# Designing a minibinder against a bacterial CBS domain-containing protein

Target, a CBS domain-containing protein from bacteria: MKTAKDIMTTPVVTVKPEMEIKDLATRLSDNRISGAPVVDEEGRLLGIVTESDLLLTEKPVHIPTFFILLDSLVYFENPFKLDKELKELTARTVADIYTPDCLTISPETPVDEIASLMVEEKIYLLPVVDQDKKVVGIVSRTNMLSLIT

Starting minibinder: SPPTLAEVKTYIDVVETLIAIATFLLGRKQDRREEMRRFGGRLYTEAEIEENRRMIERLERALRELYEQLRDAEAELARVRRRNRRNGIPPDQ

Backbone model:
């Protein structure tokens, strides 16, 4: 019987709470993953951060106003202030946006249980943790799709 | 009034962050669209993908302009500091 250990992604890409949002977005993009476990200094799971935490439409950001300012400016001739939320993007870290207490699985969890859990809970990314809560892998929808193709 | 060096650097940081997020989200939209096409579903329109691409292009253009302004401001500061040293004026005054 196949288990999480047989299909999980290793080495796992993890992030720290201190990581800036720019670096998070770049790390997820470079590794072509939809999210990552958030871990402490010992590699123990703190939570999960995903693409939904980065959706601009869920944070009212006046990007079109910013573009109008830049396109119409002669090198900042207009003393137009950045939106508070735009300035806060550079101050935010993973700690500000991640989901603590996420669902996890063990390396021994059967793939049938993983599939049921993903469908029932509508979760597409599950950290795999050992007995010490250290992250040892991650199972994504892509990993599950590899079982049927 | 013209922005300070610190303000220009803040604008650069904001634009770089927006580019990173938009680039990631565009890749996700394209990956999910490819997946849904294979399985007979549809999640994102061509218009939504093109809109995100245009946003990235505008942000990249803005970023180039900001870096040119930063480079020009840094060069002017260096010229002022060299002149002040020759005249006995301490740096950063």
């Amino acid at each position: 019987m196949k288990t999480a250990k047989d299909i999980m992604t290793t080495p796992v890409v993890t992030v720290k709470p201190e990581m800036e949002i720019k670096d998070l977005a770049t790390r997820l993009s470079d590794n072509r993953i939809s999210g990552a476990p958030v871990v402490d200094e010992e590699g123990r799971l703190l939570g999960i951060v995903t693409e939904s935490d980065l959706l601009l439409t869920e944070k009212p950001v006046h990007i079109p106003t910013f573009f109008i300012l830049l396109d119409s400016l002669v090198y900042f001739e207009n003393p137009f202030k950045l939106d508070k939320e735009l300035k806060e993007l550079t101050a935010r870290t993973v700690a500000d946006i991640y989901t603590p207490d996420c669902l996890t699985i063990s390396p021994e969890t059967p793939v049938d249980e993983i599939a049921s859990l993903m469908v029932e809970e509508k979760i597409y990314l599950l950290p795999v943790v050992d007995q010490d809560k250290k992250v040892v892998g991650i199972v994504s929808r892509t990993n599950m799709l590899s079982l049927i193709t | 009034s013209p922005p300070t060096l610190a303000e220009v650097k803040t604008y650069i940081d904001v634009v770089e962050t927006l580019i990173a997020i938009a680039t990631f989200l565009l890749g996700r939209k394209q990956d999910r669209r490819e997946e849904m096409r294979r399985f007979g579903g549809r999640l994102y329109t061509e218009a939504e993908i093109e809109e995100n691409r245009r946003m990235i292009e505008r942000l990249e253009r803005a970023l180039r302009e900001l870096y040119e302004q930063l480079r020009d401001a840094e060069a002017e500061l260096a010229r002022v500091r060299r002149r002040n040293r020759r005249n006995g004026i301490p740096p950063d005054q």

All structures and effects described here are predictions from a structural model, unverified by experiment.

## 1. p.Ser1Trp

Each variant is compared with the parent sequence, the best design so far. The starting parent cannot be placed reliably on the target, so its N-terminal Ser1 has no known partner. Predicted binding under p.Ser1Trp is essentially preserved. The placement stays uncertain, suggesting that a large aromatic ring at this loose end offers no anchor. The parent is kept.

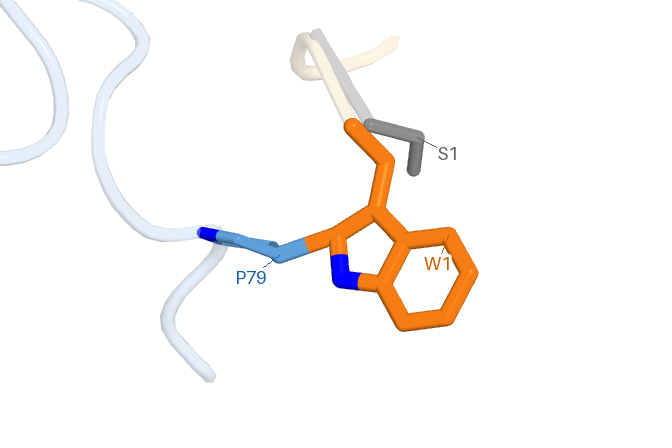
Binder p.Ser1Trp near target Pro79, with the old side chain gray, the new one orange and target residues blue. Throughout, dashed lines are the polar contacts of just the one model drawn; some don't hold up in repeat predictions, and the text doesn't count them.

## 2. p.Glu35Val

Glu35 lies in the binder's first helix, with no dependable contacts. After p.Glu35Val, the predicted affinity is lower. The complex remains ill defined, so contacts offer no explanation, although valine removes a charge and generally suits helices less well. Glu35 stays.

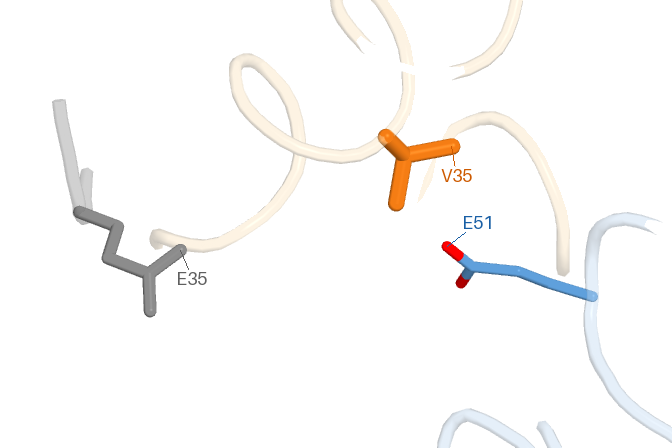
Binder p.Glu35Val near target Glu51, with the old binder superimposed on the new pose.

## 3. p.Pro3Phe

Pro3, in the binder's N-terminal loop, likewise has no assignable partner. p.Pro3Phe is expected to leave binding about as it is. The new ring rests against target Pro79, but this nonpolar contact apparently adds too little, and it is not carried forward.

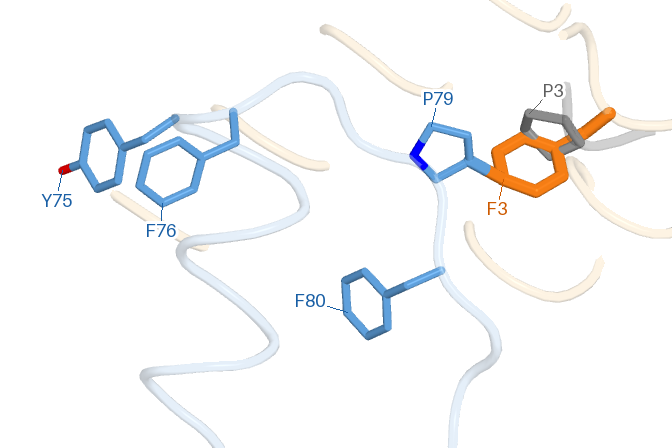
Binder p.Pro3Phe with target Tyr75, Phe76, Pro79 and Phe80.

## 4. p.Ile21Leu

Ile21 sits midway along the binder's first helix, its contacts unresolved. Modelled binding under p.Ile21Leu is impaired. Leucine has the same volume but branches farther from the backbone, so shape may matter, though neither complex is defined well enough to show how. Ile21 is retained.

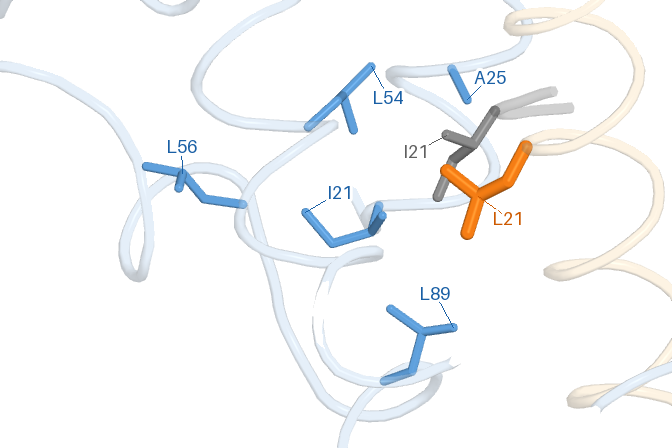
Binder p.Ile21Leu with target Ile21, Ala25, Leu54, Leu56 and Leu89.

## 5. p.Arg58Gln

Arg58 belongs to the binder's second helix and has no established partner. After p.Arg58Gln, the computed affinity is about the same. Removing the positive charge leaves the docking unresolved, so we learn little about this position. The parent stands.

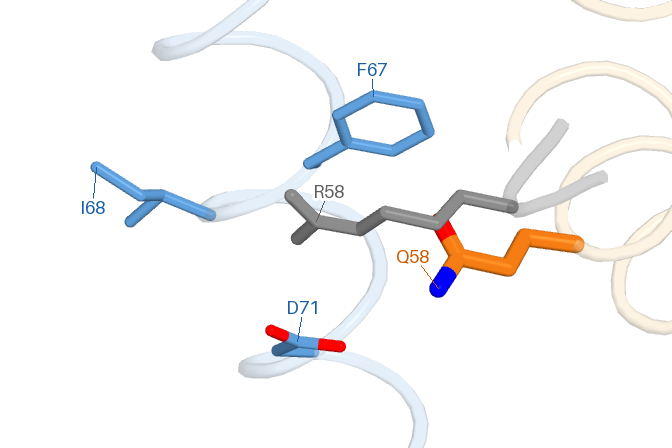
Binder p.Arg58Gln with target Phe67, Ile68 and Asp71.

## 6. p.Asp13Asn

Asp13, in the binder's first helix, cannot be paired with any target residue. p.Asp13Asn is expected to make little difference to binding. The neutral amide forms a hydrogen bond to target Lys22, but an exposed bond competes with water and may be worth little. Asp13 stays.

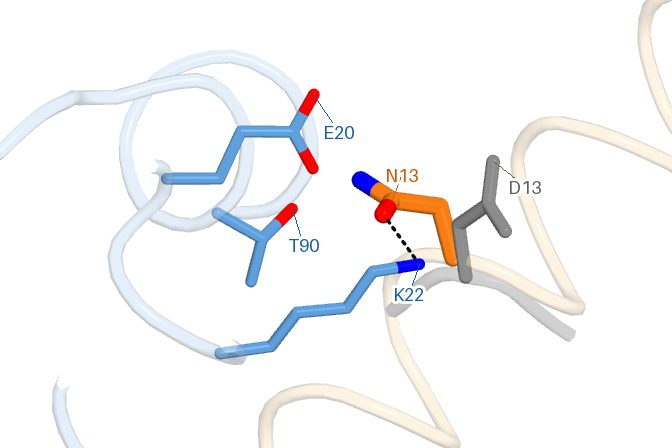
Binder p.Asp13Asn with target Glu20, Lys22 and Thr90.

## 7. p.Gln69Met

Gln69 is a polar residue of the binder's second helix, again without reliable contacts. Predicted binding under p.Gln69Met is greatly improved. The binder now takes a defined position, with Met69 against Leu73 and Val74 of a target helix. Methionine has a reach similar to glutamine's but no polar amide, so it can probably cover this greasy patch without burying unsatisfied hydrogen-bonding groups. This variant becomes the parent.

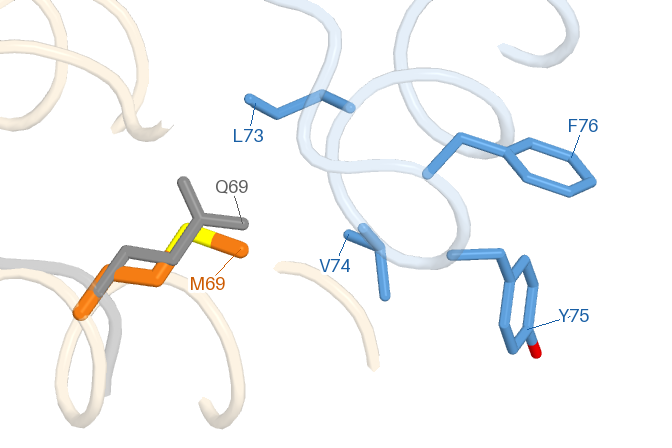
Binder p.Gln69Met with target Leu73, Val74, Tyr75 and Phe76.

## 8. p.Ile21Leu

The same replacement is now made in the Met69 parent, where binder Ile21 touches the target's own Ile21 and its Glu58. After p.Ile21Leu, the predicted affinity is far lower. The complex loses its defined arrangement. Since leucine fares worse in both backgrounds, the site probably favors isoleucine's branching over hydrophobicity alone. Ile21 is kept.

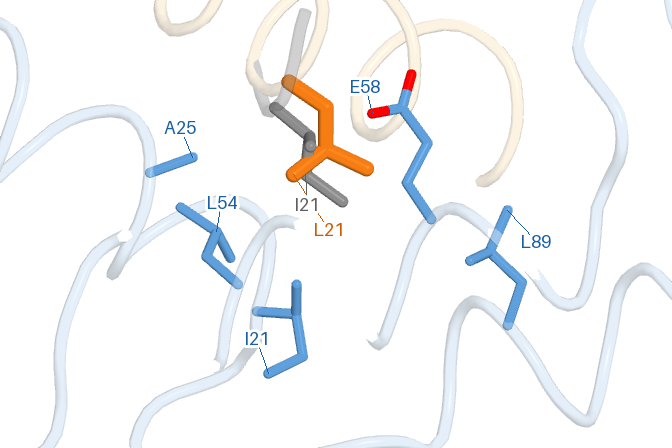
Binder p.Ile21Leu with target Ile21, Ala25, Leu54, Glu58 and Leu89.

## 9. p.Phe24Ile

Phe24, in the binder's first helix, spans target Ala25, Leu28 and Ser29 on one helix and Glu51 and Leu54 on another. p.Phe24Ile is expected to weaken binding. Isoleucine reaches only Ala25 and Ser29, and the binder moves, rearranging its N-terminal contacts around target Pro79 and Phe80. The broad ring seems necessary to bridge the helices, and Phe24 remains.

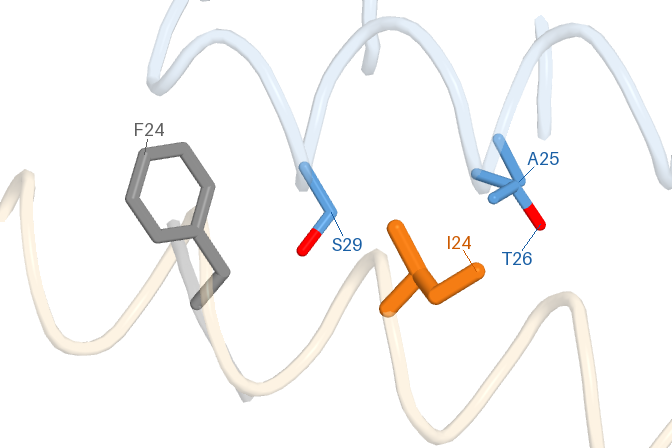
Binder p.Phe24Ile with target Ala25, Thr26 and Ser29, the old binder superimposed on the new pose.

## 10. p.Leu66Met

Leu66, in the binder's second helix, only grazes target Leu73. Modelled binding under p.Leu66Met is severely impaired. The binder can no longer be positioned with confidence. So slight a contact hardly explains this; perhaps the branched leucine braces the binder's own helices better than flexible methionine does. The replacement is dropped.

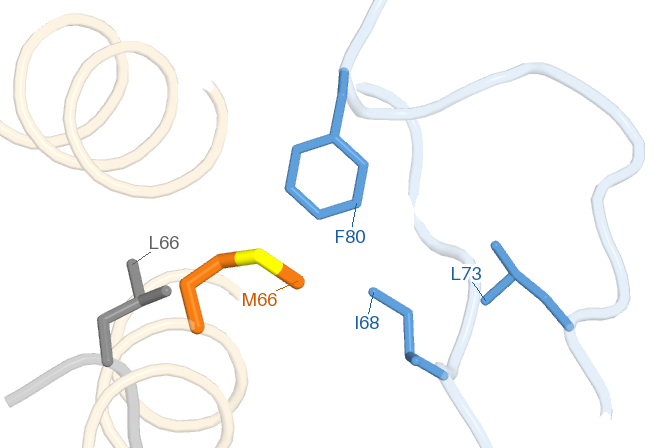
Binder p.Leu66Met with target Ile68, Leu73 and Phe80.

## 11. p.Leu18Ile

Leu18, in the binder's first helix, nestles among target Ile63, Phe66 and Leu89. After p.Leu18Ile, the computed affinity is much lower. Ile18 keeps only Phe66, and the salt bridge from binder Asp13 to target Lys22 disappears, despite new contacts from binder Val14 and Leu59. Branching next to the backbone probably leaves too little bulk deep in this hydrophobic pocket. Leu18 stays.

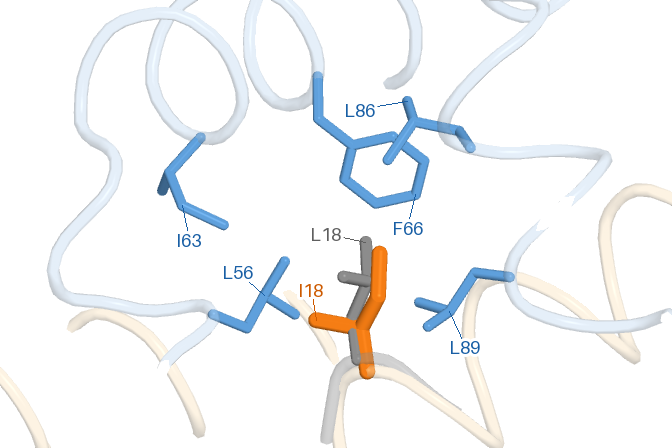
Binder p.Leu18Ile with target Leu56, Ile63, Phe66, Leu86 and Leu89.

## 12. p.Met69Ala

Binder Met69 covers target Leu73 and Val74. p.Met69Ala is expected to weaken binding sharply. Alanine makes no lasting contact with the target. Taken with glutamine, this suggests that the position needs both length and nonpolar character: glutamine has only the first, alanine only the second. Met69 is retained.

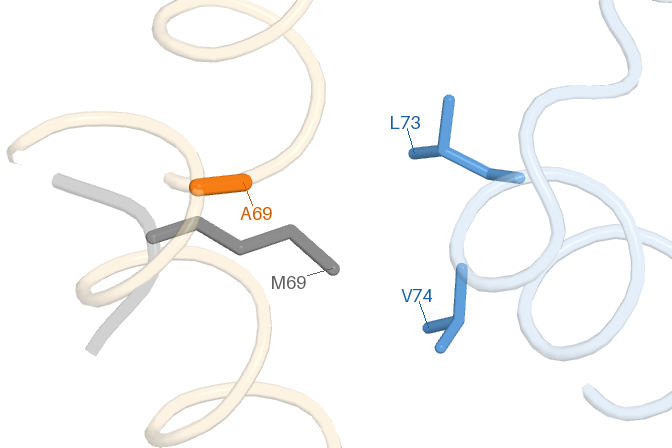
Binder p.Met69Ala with target Leu73 and Val74.

## 13. p.Leu25Phe

Leu25, in the binder's first helix, lies against target Leu55. Predicted binding under p.Leu25Phe is strongly impaired. The ring touches Leu54 as well as Leu55, but the binder is displaced and its Pro3 and Thr10 lose their partners. The ring may be too bulky for the original fit, so an added contact need not be a gain. Leu25 stays.

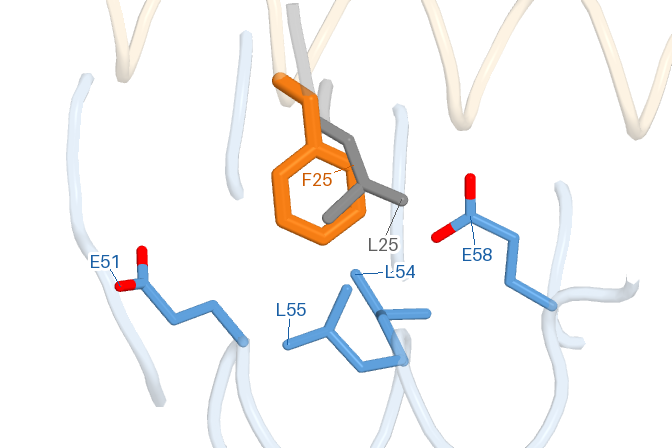
Binder p.Leu25Phe with target Glu51, Leu54, Leu55 and Glu58.

## 14. p.Asp92Asn

Asp92, in the binder's C-terminal loop, has no persistent target contact. After p.Asp92Asn, the predicted affinity is far higher, and this variant becomes the parent.

Asn92 also stays clear of the target. Elsewhere, binder Pro3 leaves target Leu73 and Pro79 to join binder Val8 on Phe80, binder Val14 gains Leu86, and binder Thr10 loosens from Leu82. Similar changes occur in poorer variants, so they do not explain the gain. Removing a negative charge might act indirectly, but the cause is uncertain.

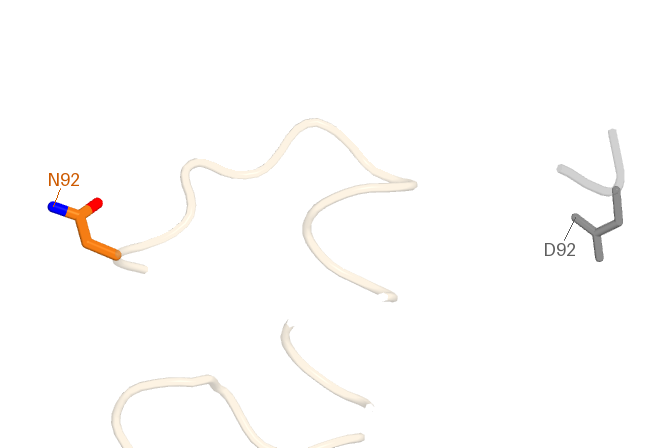
Binder p.Asp92Asn, with the old binder superimposed on the new pose and no target residue near enough to draw.

## 15. p.Leu25Pro

In this parent, binder Leu25 contacts target Leu55 and Phe66. p.Leu25Pro is expected to weaken binding greatly. Proline touches Glu51, Leu54 and Leu55 but loses Phe66. Binder Glu16, Thr17 and Ala20 all release target Lys22, and a new salt bridge from binder Glu7 to target Lys81 does not compensate. Proline lacks a backbone NH and probably distorts the helix. With phenylalanine also failing, a medium-sized, helix-friendly side chain seems preferred, and Leu25 is kept.

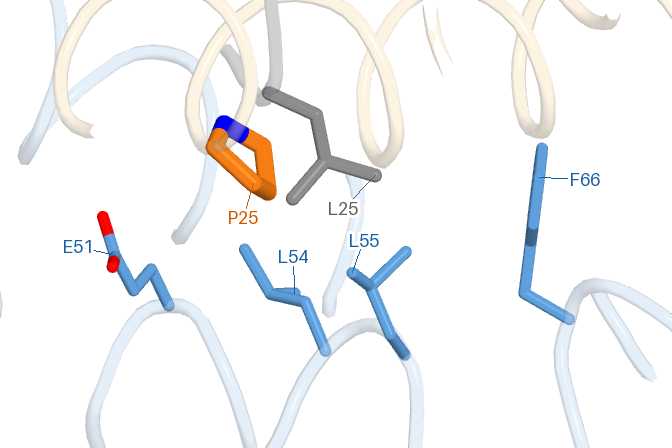
Binder p.Leu25Pro with target Glu51, Leu54, Leu55 and Phe66.

## 16. p.Glu65Lys

Glu65, in the binder's second helix, brushes target Val74. Modelled binding under p.Glu65Lys is roughly preserved. Lysine leans more fully on Val74, presumably through its hydrocarbon stem, while binder Arg28 loses its salt bridge to target Glu51. These changes may offset each other, or both may be minor. The parent is unchanged.

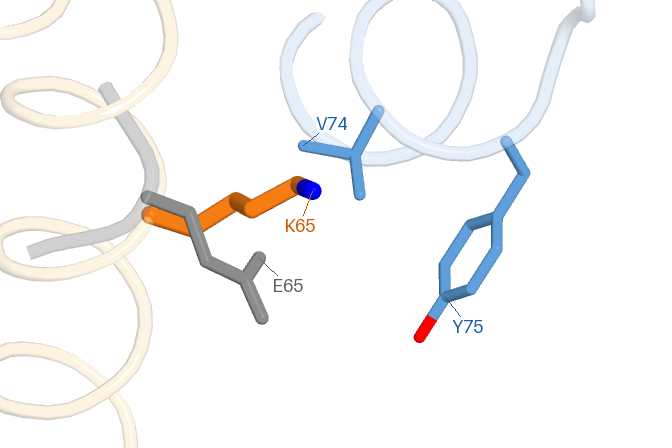
Binder p.Glu65Lys with target Val74 and Tyr75.

## 17. p.Thr10Leu

Thr10, early in the binder's first helix, lightly touches target Leu82 and Lys87. After p.Thr10Leu, the computed affinity is far lower. Leucine presses against Leu86 and Lys87. Binder Val14 and Met55 gain contacts, but binder Pro3 and Val8 lose target Phe80, and binder Ile21 loses Leu54. The larger side chain may lever the helix out of its seat. Thr10 remains.

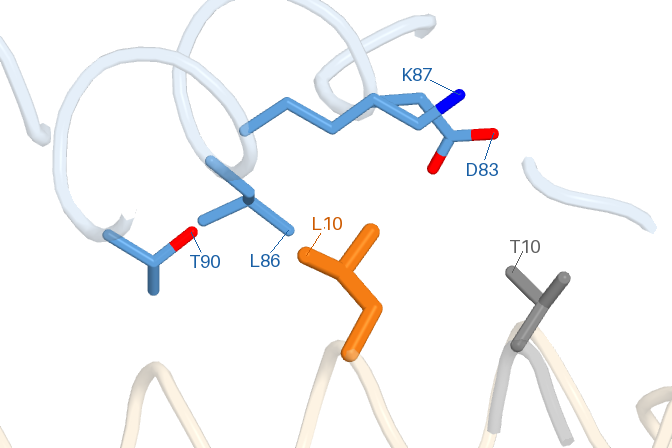
Binder p.Thr10Leu with target Asp83, Leu86, Lys87 and Thr90, the old binder superimposed on the new pose.

## What the target favors

The best design carries p.Gln69Met/p.Asp92Asn. It is predicted to bind far better than the starting sequence, through a confidently modelled interface.

Final sequence: SPPTLAEVKTYIDVVETLIAIATFLLGRKQDRREEMRRFGGRLYTEAEIEENRRMIERLERALRELYEMLRDAEAELARVRRRNRRNGIPPNQ

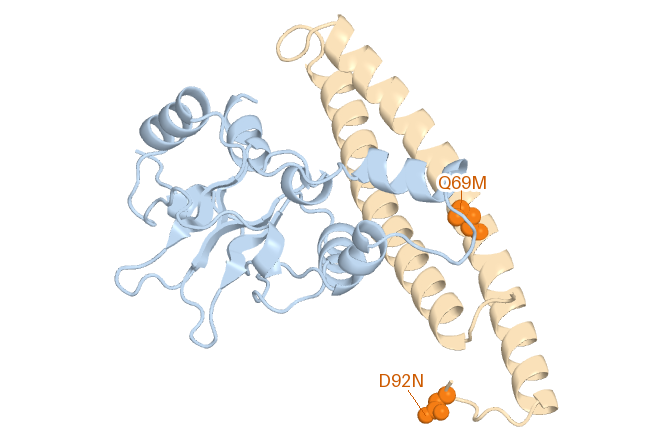
The final complex, with the target pale blue, the binder pale orange and the side chains of p.Gln69Met/p.Asp92Asn as orange spheres.

The predictions favor a closely fitted hydrophobic face on the binder's first helix. Leu18 meets target Phe66 and Leu89; Ile21 meets target Ile21, Leu54 and Phe66; Phe24 bridges from target Ala25 and Leu28 to Leu54; and Leu25 covers target Leu55 and Phe66. On the second helix, they favor long, nonpolar Met69 over target Leu73 and Val74, along with Leu66, which now contacts target Leu70. Small Thr10 and neutral Asn92 are also preferred, the latter for unclear reasons.

Charged residues border this face. Binder Asp13 and Glu16 pair with target Lys22, binder Arg28, Lys29 and Arg32 with target Glu51, binder Glu35 with target Arg141, and binder Arg58 with target Asp71. Their individual worth is uncertain, since they are either untested or replaced only before the binder has a defined position.

The predictions argue against exchanging leucine and isoleucine at binder positions 18 and 21, shrinking the side chain at 24 or 69, placing phenylalanine or proline at 25, and introducing leucine at 10 or methionine at 66. Above all, they favor side chains of the shape and reach each site accommodates, rather than simply more hydrophobic bulk.